User: The target is a LAGLIDADG endonuclease from leotiomyceta. How does this minibinder sit on it?

Target: MRLIAGTVTNMGVKRSLFTKVSCRKLHSSPNQQERLNKLVQDENYKFWLGGFVEGEGSLVVSLVKNPRVTHGLALQPEFNVVQHENGIDILYSLQAIFEAKGSVHKKSGSQDVWVYSLKGTQNLHTLVLPFFNKYVITYSSKFKGEVFYKFSLIINKLNDNRNKTFSKEEIIDLIKLVYSYNPDTKGKSRKRTLQETIDIINQNT

Starting binder: GDEAFEALMRLALFLLERLVSDPEDEEVKGQAQAALEQLAAMAEASGSPDHQRQTAESIKFYRDIRRFAEQGNPDADPIGN

Folding the sequences together gives this model.
Amino acid sequence: MRLIAGTVTNMGVKRSLFTKVSCRKLHSSPNQQERLNKLVQDENYKFWLGGFVEGEGSLVVSLVKNPRVTHGLALQPEFNVVQHENGIDILYSLQAIFEAKGSVHKKSGSQDVWVYSLKGTQNLHTLVLPFFNKYVITYSSKFKGEVFYKFSLIINKLNDNRNKTFSKEEIIDLIKLVYSYNPDTKGKSRKRTLQETIDIINQNT
Amino acid sequence: GDEAFEALMRLALFLLERLVSDPEDEEVKGQAQAALEQLAAMAEASGSPDHQRQTAESIKFYRDIRRFAEQGNPDADPIGN
């Protein structure tokens, strides 16, 4: 009780335990937003940006180990683009094209590297998938097309079932799809093997 | 009663699990905050140490979700291309 007095409402006077706090999330200025909104309406610019995203964008699914969630593992999908500070205007263009959603922030532990990051199954489903389909995939490599297809399957499954608890079998199927992005992981880029991840799910009680 | 608290706690934990996967879902975030605020009010009114402990742990869970979304999650294994 007392240890939580500073973190929990006392005397019923507080309006909210969760006052909104903005940190590390940046948006362009109002004048810059207006210019960017006009720019991202240009079909030629959108196709150029699609080519840029094909080369520089990442479709990521983070596997989050957490004993508090069903089966001990959660999937956190994300679209991101990493750029040197000199390319930050492109990150703001991505933010503008995706309805001002997502964040532009400096990558932790880096001097001059910035990230545009868009998370959220609904955001990805309604904004990122259509952008890729129209402006990116038509002209992309076969390998990138296959990654996008797998990402789409994962996003659609998560979006269609967001009010449902997945079975172990269903989660394992999604995890296998995520691991198939890059069957040959160059070096030690991943924290866990596919089997170690499956073991987390099967051993979670 | 205990049944009302337990039912709301189950809802809160379900919403928190969704936020682990989708920490920027504003609708779910708002629903989770409202549920946790109501749980805190119920635990304070009842004086139940068990309810107060469970509520504090759930609020910490929410705050951890927010911290990891903002600062990165060391338990995450990002798989991308």

Model: All structures and binding effects here are computed, not measured. The binder's first helix lies along target Val69, Thr70 and Ala74, while its other two surround target Phe18. Its tail pairs as a strand with target Leu59 to Lys65, setting binder Ile79 against target Leu63, Val178 and Tyr179. This design is the first incumbent, the best so far.

User: How would you describe the impact of the binder edits Phe61→Asn/Asp75→Thr?

Model: Strongly negative, most likely. Asn61 still touches target Arg68, and Thr75 hydrogen-bonds to target Lys65. But binder Ile79 loses target Leu63 and Val178, suggesting a loosened tail.

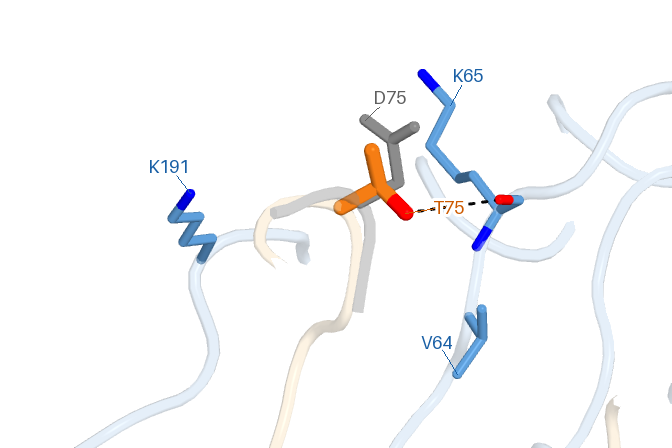
Asp75→Thr near target Lys65, with old side chains gray, new ones orange and target residues blue. The close-ups each come from a single predicted structure, whose polar contacts are dashed; the discussion ignores those that don't recur across predictions.

User: Does Leu13→Asp/Ile79→Val undermine the incumbent?

Model: Yes, predicted binding weakens. Asp13 gains a salt bridge to target Arg68 and Val79 keeps isoleucine's partners, but the tail loses backbone pairing with target Lys65 and packing on target Phe143 and Val147.

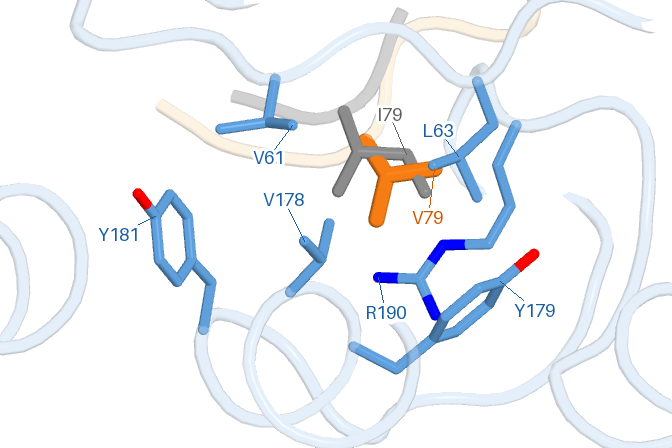
Ile79→Val among target Leu63, Val178 and Tyr179.

User: Is the Glu44→Lys/Arg63→Lys mutant predicted to bind better?

Model: No, comparably. Position 44 has no stable contact, and either basic residue at 63 only grazes target Leu17.

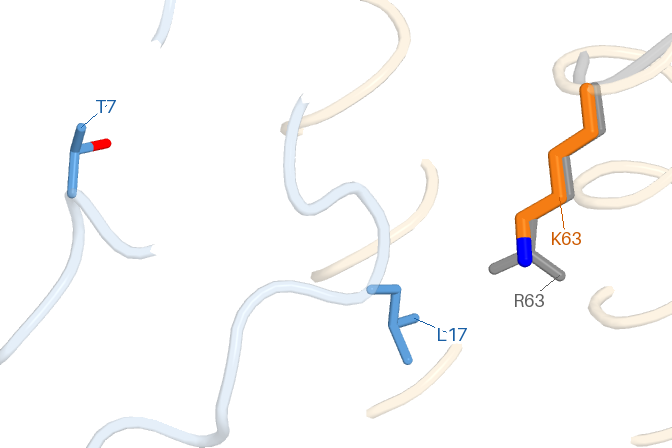
Arg63→Lys near target Thr7 and Leu17.

User: Suppose Pro23→Met/Ile79→Thr were present. Would binding be poorer?

Model: Yes, far poorer in the prediction. Met23 adds target Lys119, but the pose shifts, and Thr79 loses its strand pairing and hydrophobic partners, touching target Lys188 instead. Small, polar threonine probably anchors the tail badly.

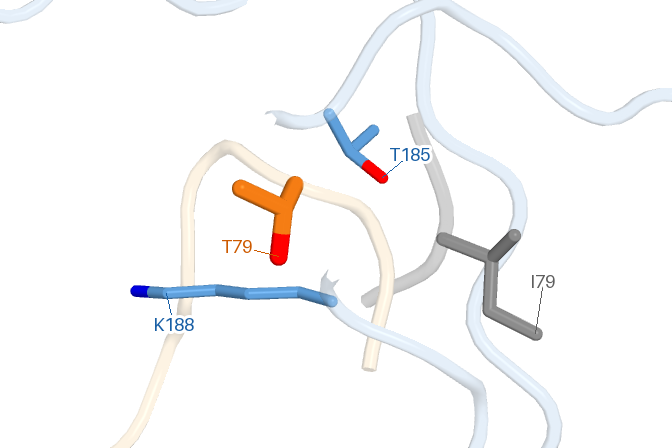
Ile79→Thr near target Thr185 and Lys188, with the old binder laid onto the new pose.

User: What is the expected outcome of Glu57→Asp/Phe68→Leu?

Model: Probably improved binding, making this the incumbent. Glu57 only brushed target Arg68, whereas the shorter Asp57 forms a salt bridge. Binder position 68 has no stable contact either way. The bridge may help, but neither edit is isolated.

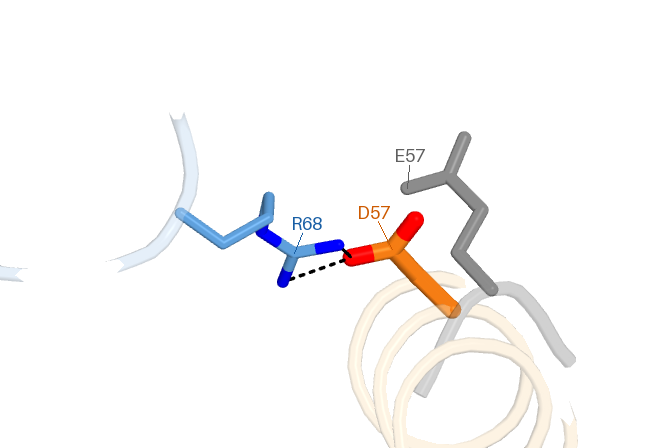
Glu57→Asp beside target Arg68.

User: What is the impact of Leu13→Ala/Ala40→Gly/Ala76→Val?

Model: Negative, most likely. Val76 gains packing on target Ser62 and Val64, while positions 13 and 40 lose their faint contacts. Glycine may destabilize the second helix, though the contacts leave the cause unclear.

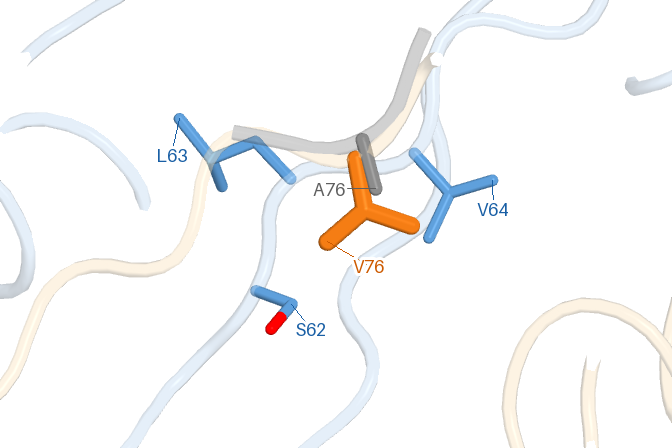
Ala76→Val by target Ser62, Leu63 and Val64.

User: Does Ser21→Phe/Leu68→Glu/Gly80→Pro undermine the incumbent?

Model: No, it is predicted to build on it, and all three edits carry forward. Ser21 hydrogen-bonded to target Leu75's backbone; Phe21 instead fills a hydrophobic pocket of target Ala74, Leu75, Leu158 and Ile171. That burial is the likeliest gain, since Glu68 and Pro80 make little or no contact.

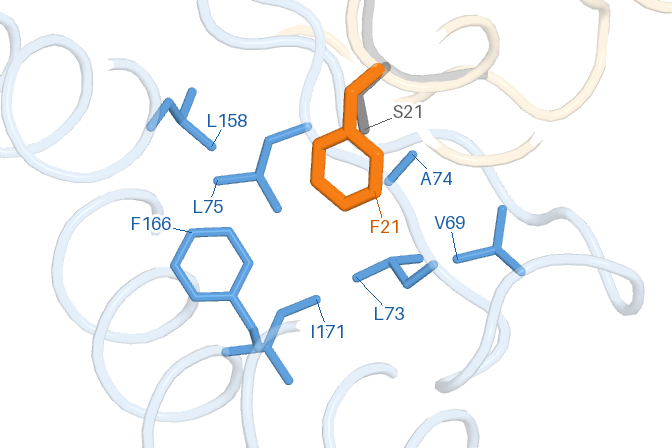
Ser21→Phe among target Ala74, Leu75, Leu158 and Ile171.

User: Is Phe21→Trp/Asn81→Leu predicted to bind better?

Model: Yes, and it becomes the incumbent. The larger Trp21 keeps those partners and adds target Phe166. Asn81 rested on target Ser58, whereas Leu81 pairs with target Leu59's backbone and packs against target Leu59, Val61, Phe151 and Val178. Both edits bury nonpolar surface, so either could contribute.

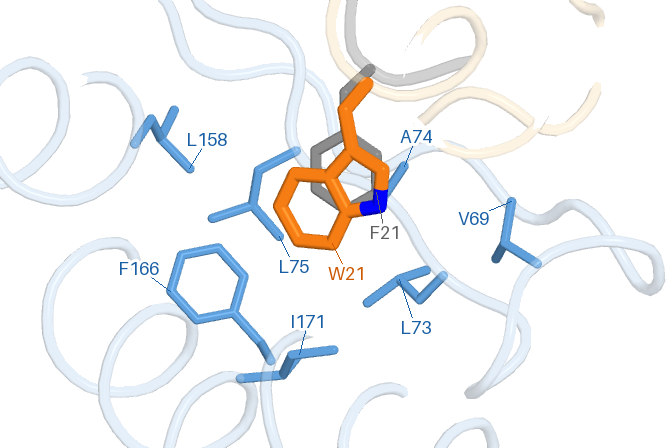
Phe21→Trp among target Leu75, Leu158, Phe166 and Ile171.

User: Would Glu17→Ala/Tyr62→Phe/Ile79→Val make a poorer binder?

Model: Yes, as modelled. Ala17 cannot make glutamate's hydrogen bonds to target Thr70, and Val79 loses target Arg190. Phe62 still covers target Phe18, so the other two edits are likelier causes.

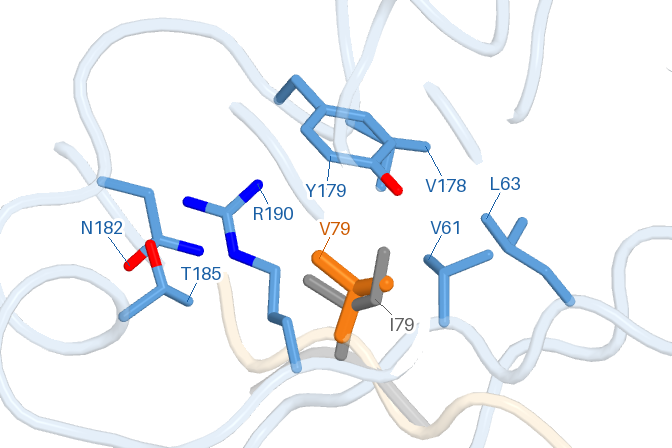
Ile79→Val near target Leu63, Val178 and Arg190.

User: What is the expected outcome of Asp75→Glu/Ala76→Ser/Pro80→Ile?

Model: Probably unchanged binding, so the incumbent stays. The longer Glu75 reaches target Lys65 for a salt bridge, Ser76 remains peripheral, and Ile80 loses proline's backbone hydrogen bond to target Asn182.

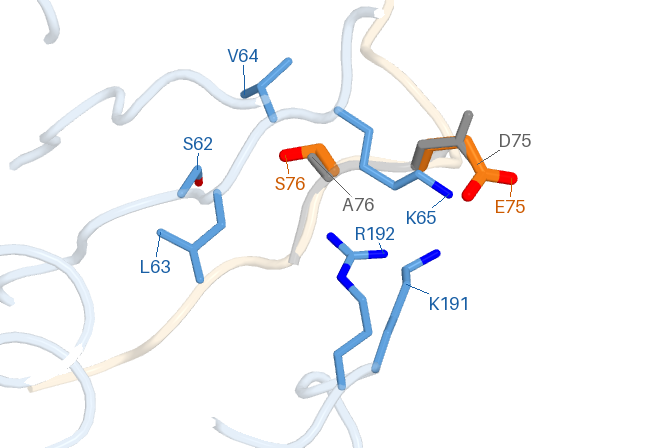
Asp75→Glu/Ala76→Ser near target Val64, Lys65 and Lys191.

User: How would you describe the impact of Trp21→Tyr/Phe61→Trp?

Model: Negligible, most likely. Tyr21 retains most of the pocket, trading target Ile171 for a hydrogen bond to target Leu73's backbone. Trp61 lies on target Arg68 as phenylalanine did. Both sites seem to accept alternative aromatics.

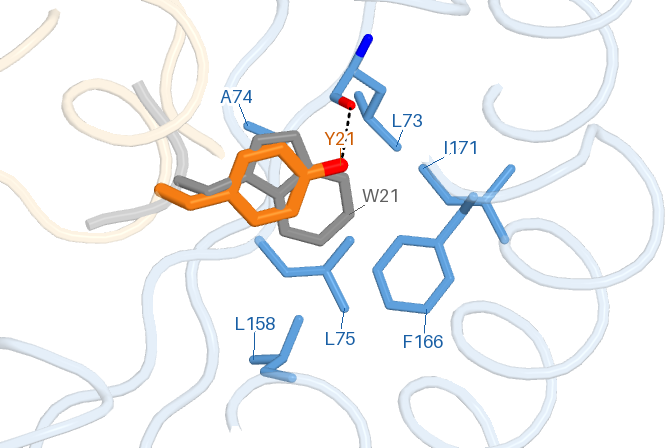
Trp21→Tyr among target Leu73, Leu158 and Phe166.

User: Does Gln33→Glu/Arg63→Gln undermine the incumbent?

Model: No, it is predicted to keep pace. The similarly shaped Glu33 still meets target Phe18. Gln63 drops arginine's hydrogen bond to target Leu17's backbone, apparently at little cost.

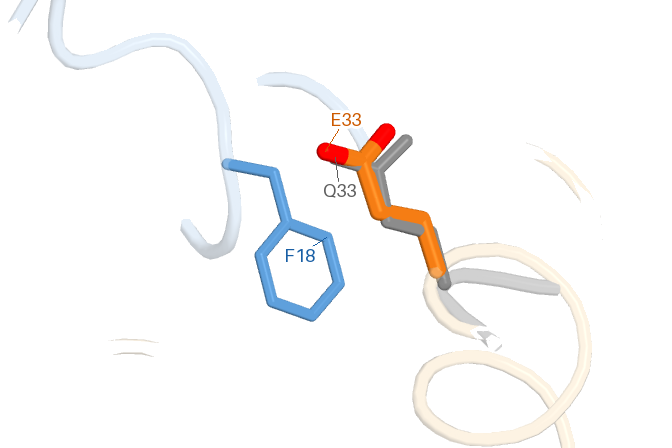
Gln33→Glu beside target Phe18.

User: Is Asp57→Glu/Phe61→Trp/Leu81→Asn predicted to bind better?

Model: No, worse. Trp61 stays on target Arg68, but Glu57 loses the salt bridge. Polar Asn81 keeps the backbone pairing while giving up all of leucine's hydrophobic packing.

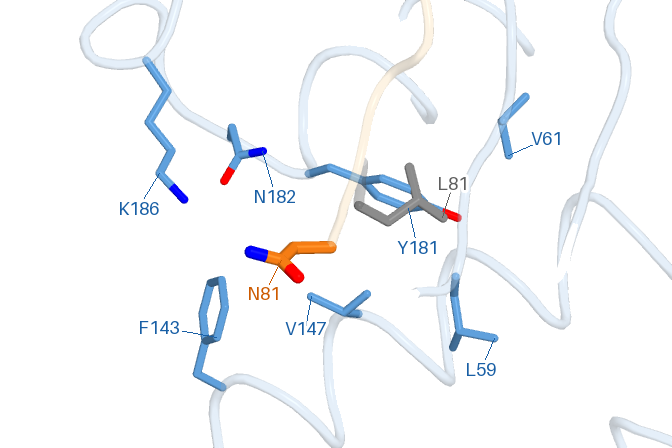
Leu81→Asn near target Leu59, Val61 and Val147.

User: Suppose Glu37→Arg/Asp57→Met were present. Would binding be poorer?

Model: No, it is computed to be about as good. Arg37 trades target Phe18 for target Met11, and uncharged Met57 loses target Arg68. That salt bridge looks dispensable, unless Arg37 compensates.

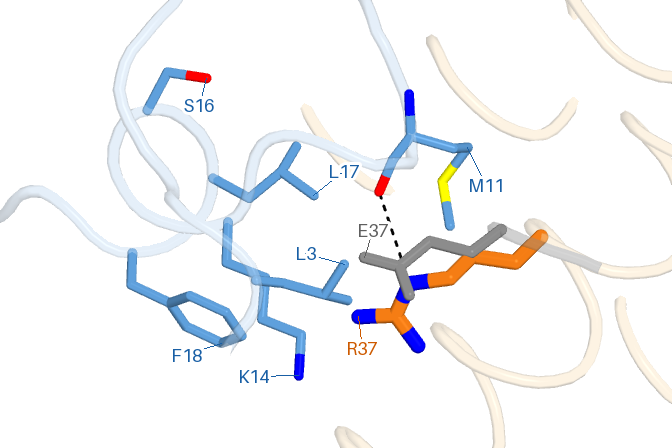
Glu37→Arg near target Met11 and Phe18.

User: What is the expected outcome of Trp21→Ser/Pro80→Gly?

Model: Probably much diminished binding. Ser21 regains its hydrogen bond to target Leu75 but vacates the pocket. Gly80 loses the bond to target Asn182, and binder Leu81 slips off target Val61. Since the mutant with Ile80 tolerated losing that bond, the empty pocket is the main suspect.

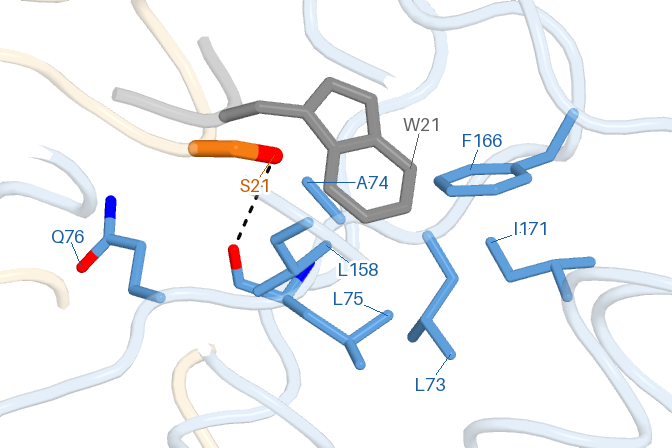
Trp21→Ser among target Leu75, Leu158, Phe166 and Ile171.

User: What is the impact of Asp57→Glu/Leu81→Asn?

Model: Negative, most likely, even with Phe61 retained. Glu57 again misses target Arg68, and Asn81 swaps its hydrophobic seat for a hydrogen bond to target Ser58 and contact with target Val147. The mutant with Met57 fared well enough without the bridge, so losing leucine probably matters more.

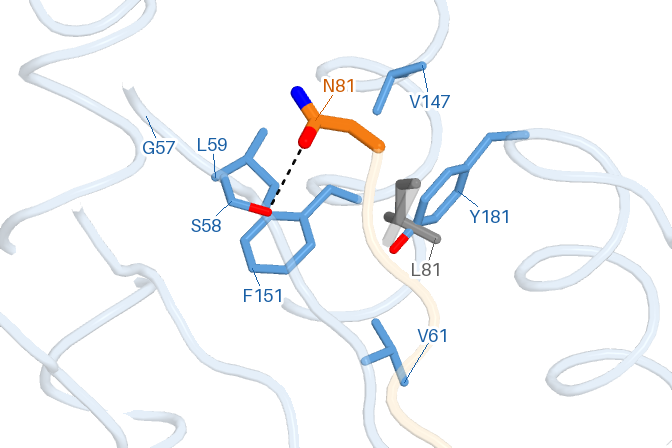
Leu81→Asn near target Ser58, Val147 and Phe151.

User: Does Glu37→Ser/Pro80→Tyr undermine the incumbent?

Model: No, predicted binding keeps pace. Short Ser37 only skims target Phe18, while Tyr80 keeps the backbone bond to target Asn182 and adds packing on target Ser58 and Val60.

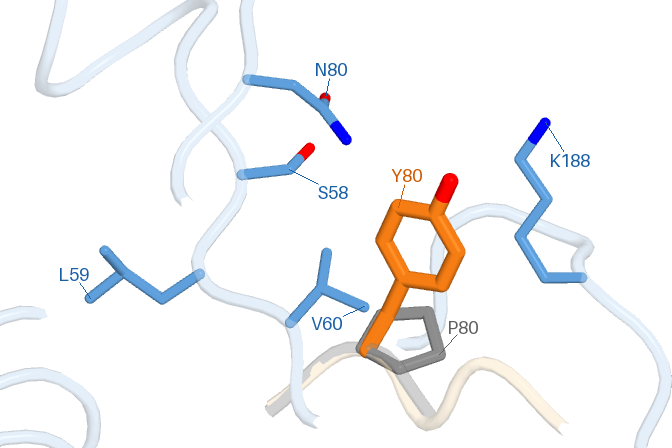
Pro80→Tyr by target Ser58 and Val60.

User: Which design is best overall?

Model: The incumbent carrying Ser21→Trp/Glu57→Asp/Phe68→Glu/Gly80→Pro/Asn81→Leu. It is predicted to bind far better than the start, with a confidently modelled interface.

Final binder: GDEAFEALMRLALFLLERLVWDPEDEEVKGQAQAALEQLAAMAEASGSPDHQRQTADSIKFYRDIRREAEQGNPDADPIPL

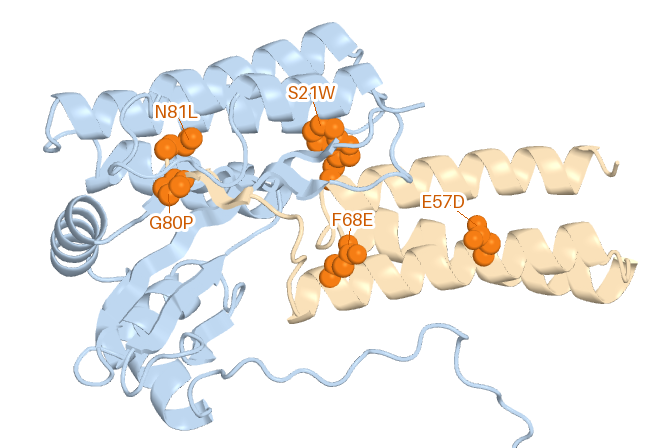
The final complex, with the target pale blue, the binder pale orange and changed side chains as orange spheres.

User: What does this target want from a binder?

Model: The predictions favor hydrophobic anchors and a paired tail strand. Binder position 21 suits an aromatic, such as tryptophan or tyrosine, in the pocket around target Leu75, Leu158 and Phe166. Position 79 suits isoleucine against target Leu63, Val178 and Tyr179, and position 81 suits leucine against target Val61 and Phe151.

They also support keeping binder Glu17 bonded to target Thr70, an aromatic at 61 against target Arg68, and binder Leu36, Ile59 and Tyr62 around target Phe18. Binder positions 33, 37, 44, 63 and 80 look tolerant, and an added salt bridge does not reliably improve predicted binding.

Avoid small or polar replacements at the anchors: serine at 21, threonine or valine at 79, and asparagine at 81. Because edits came in groups, each single-position preference remains an inference.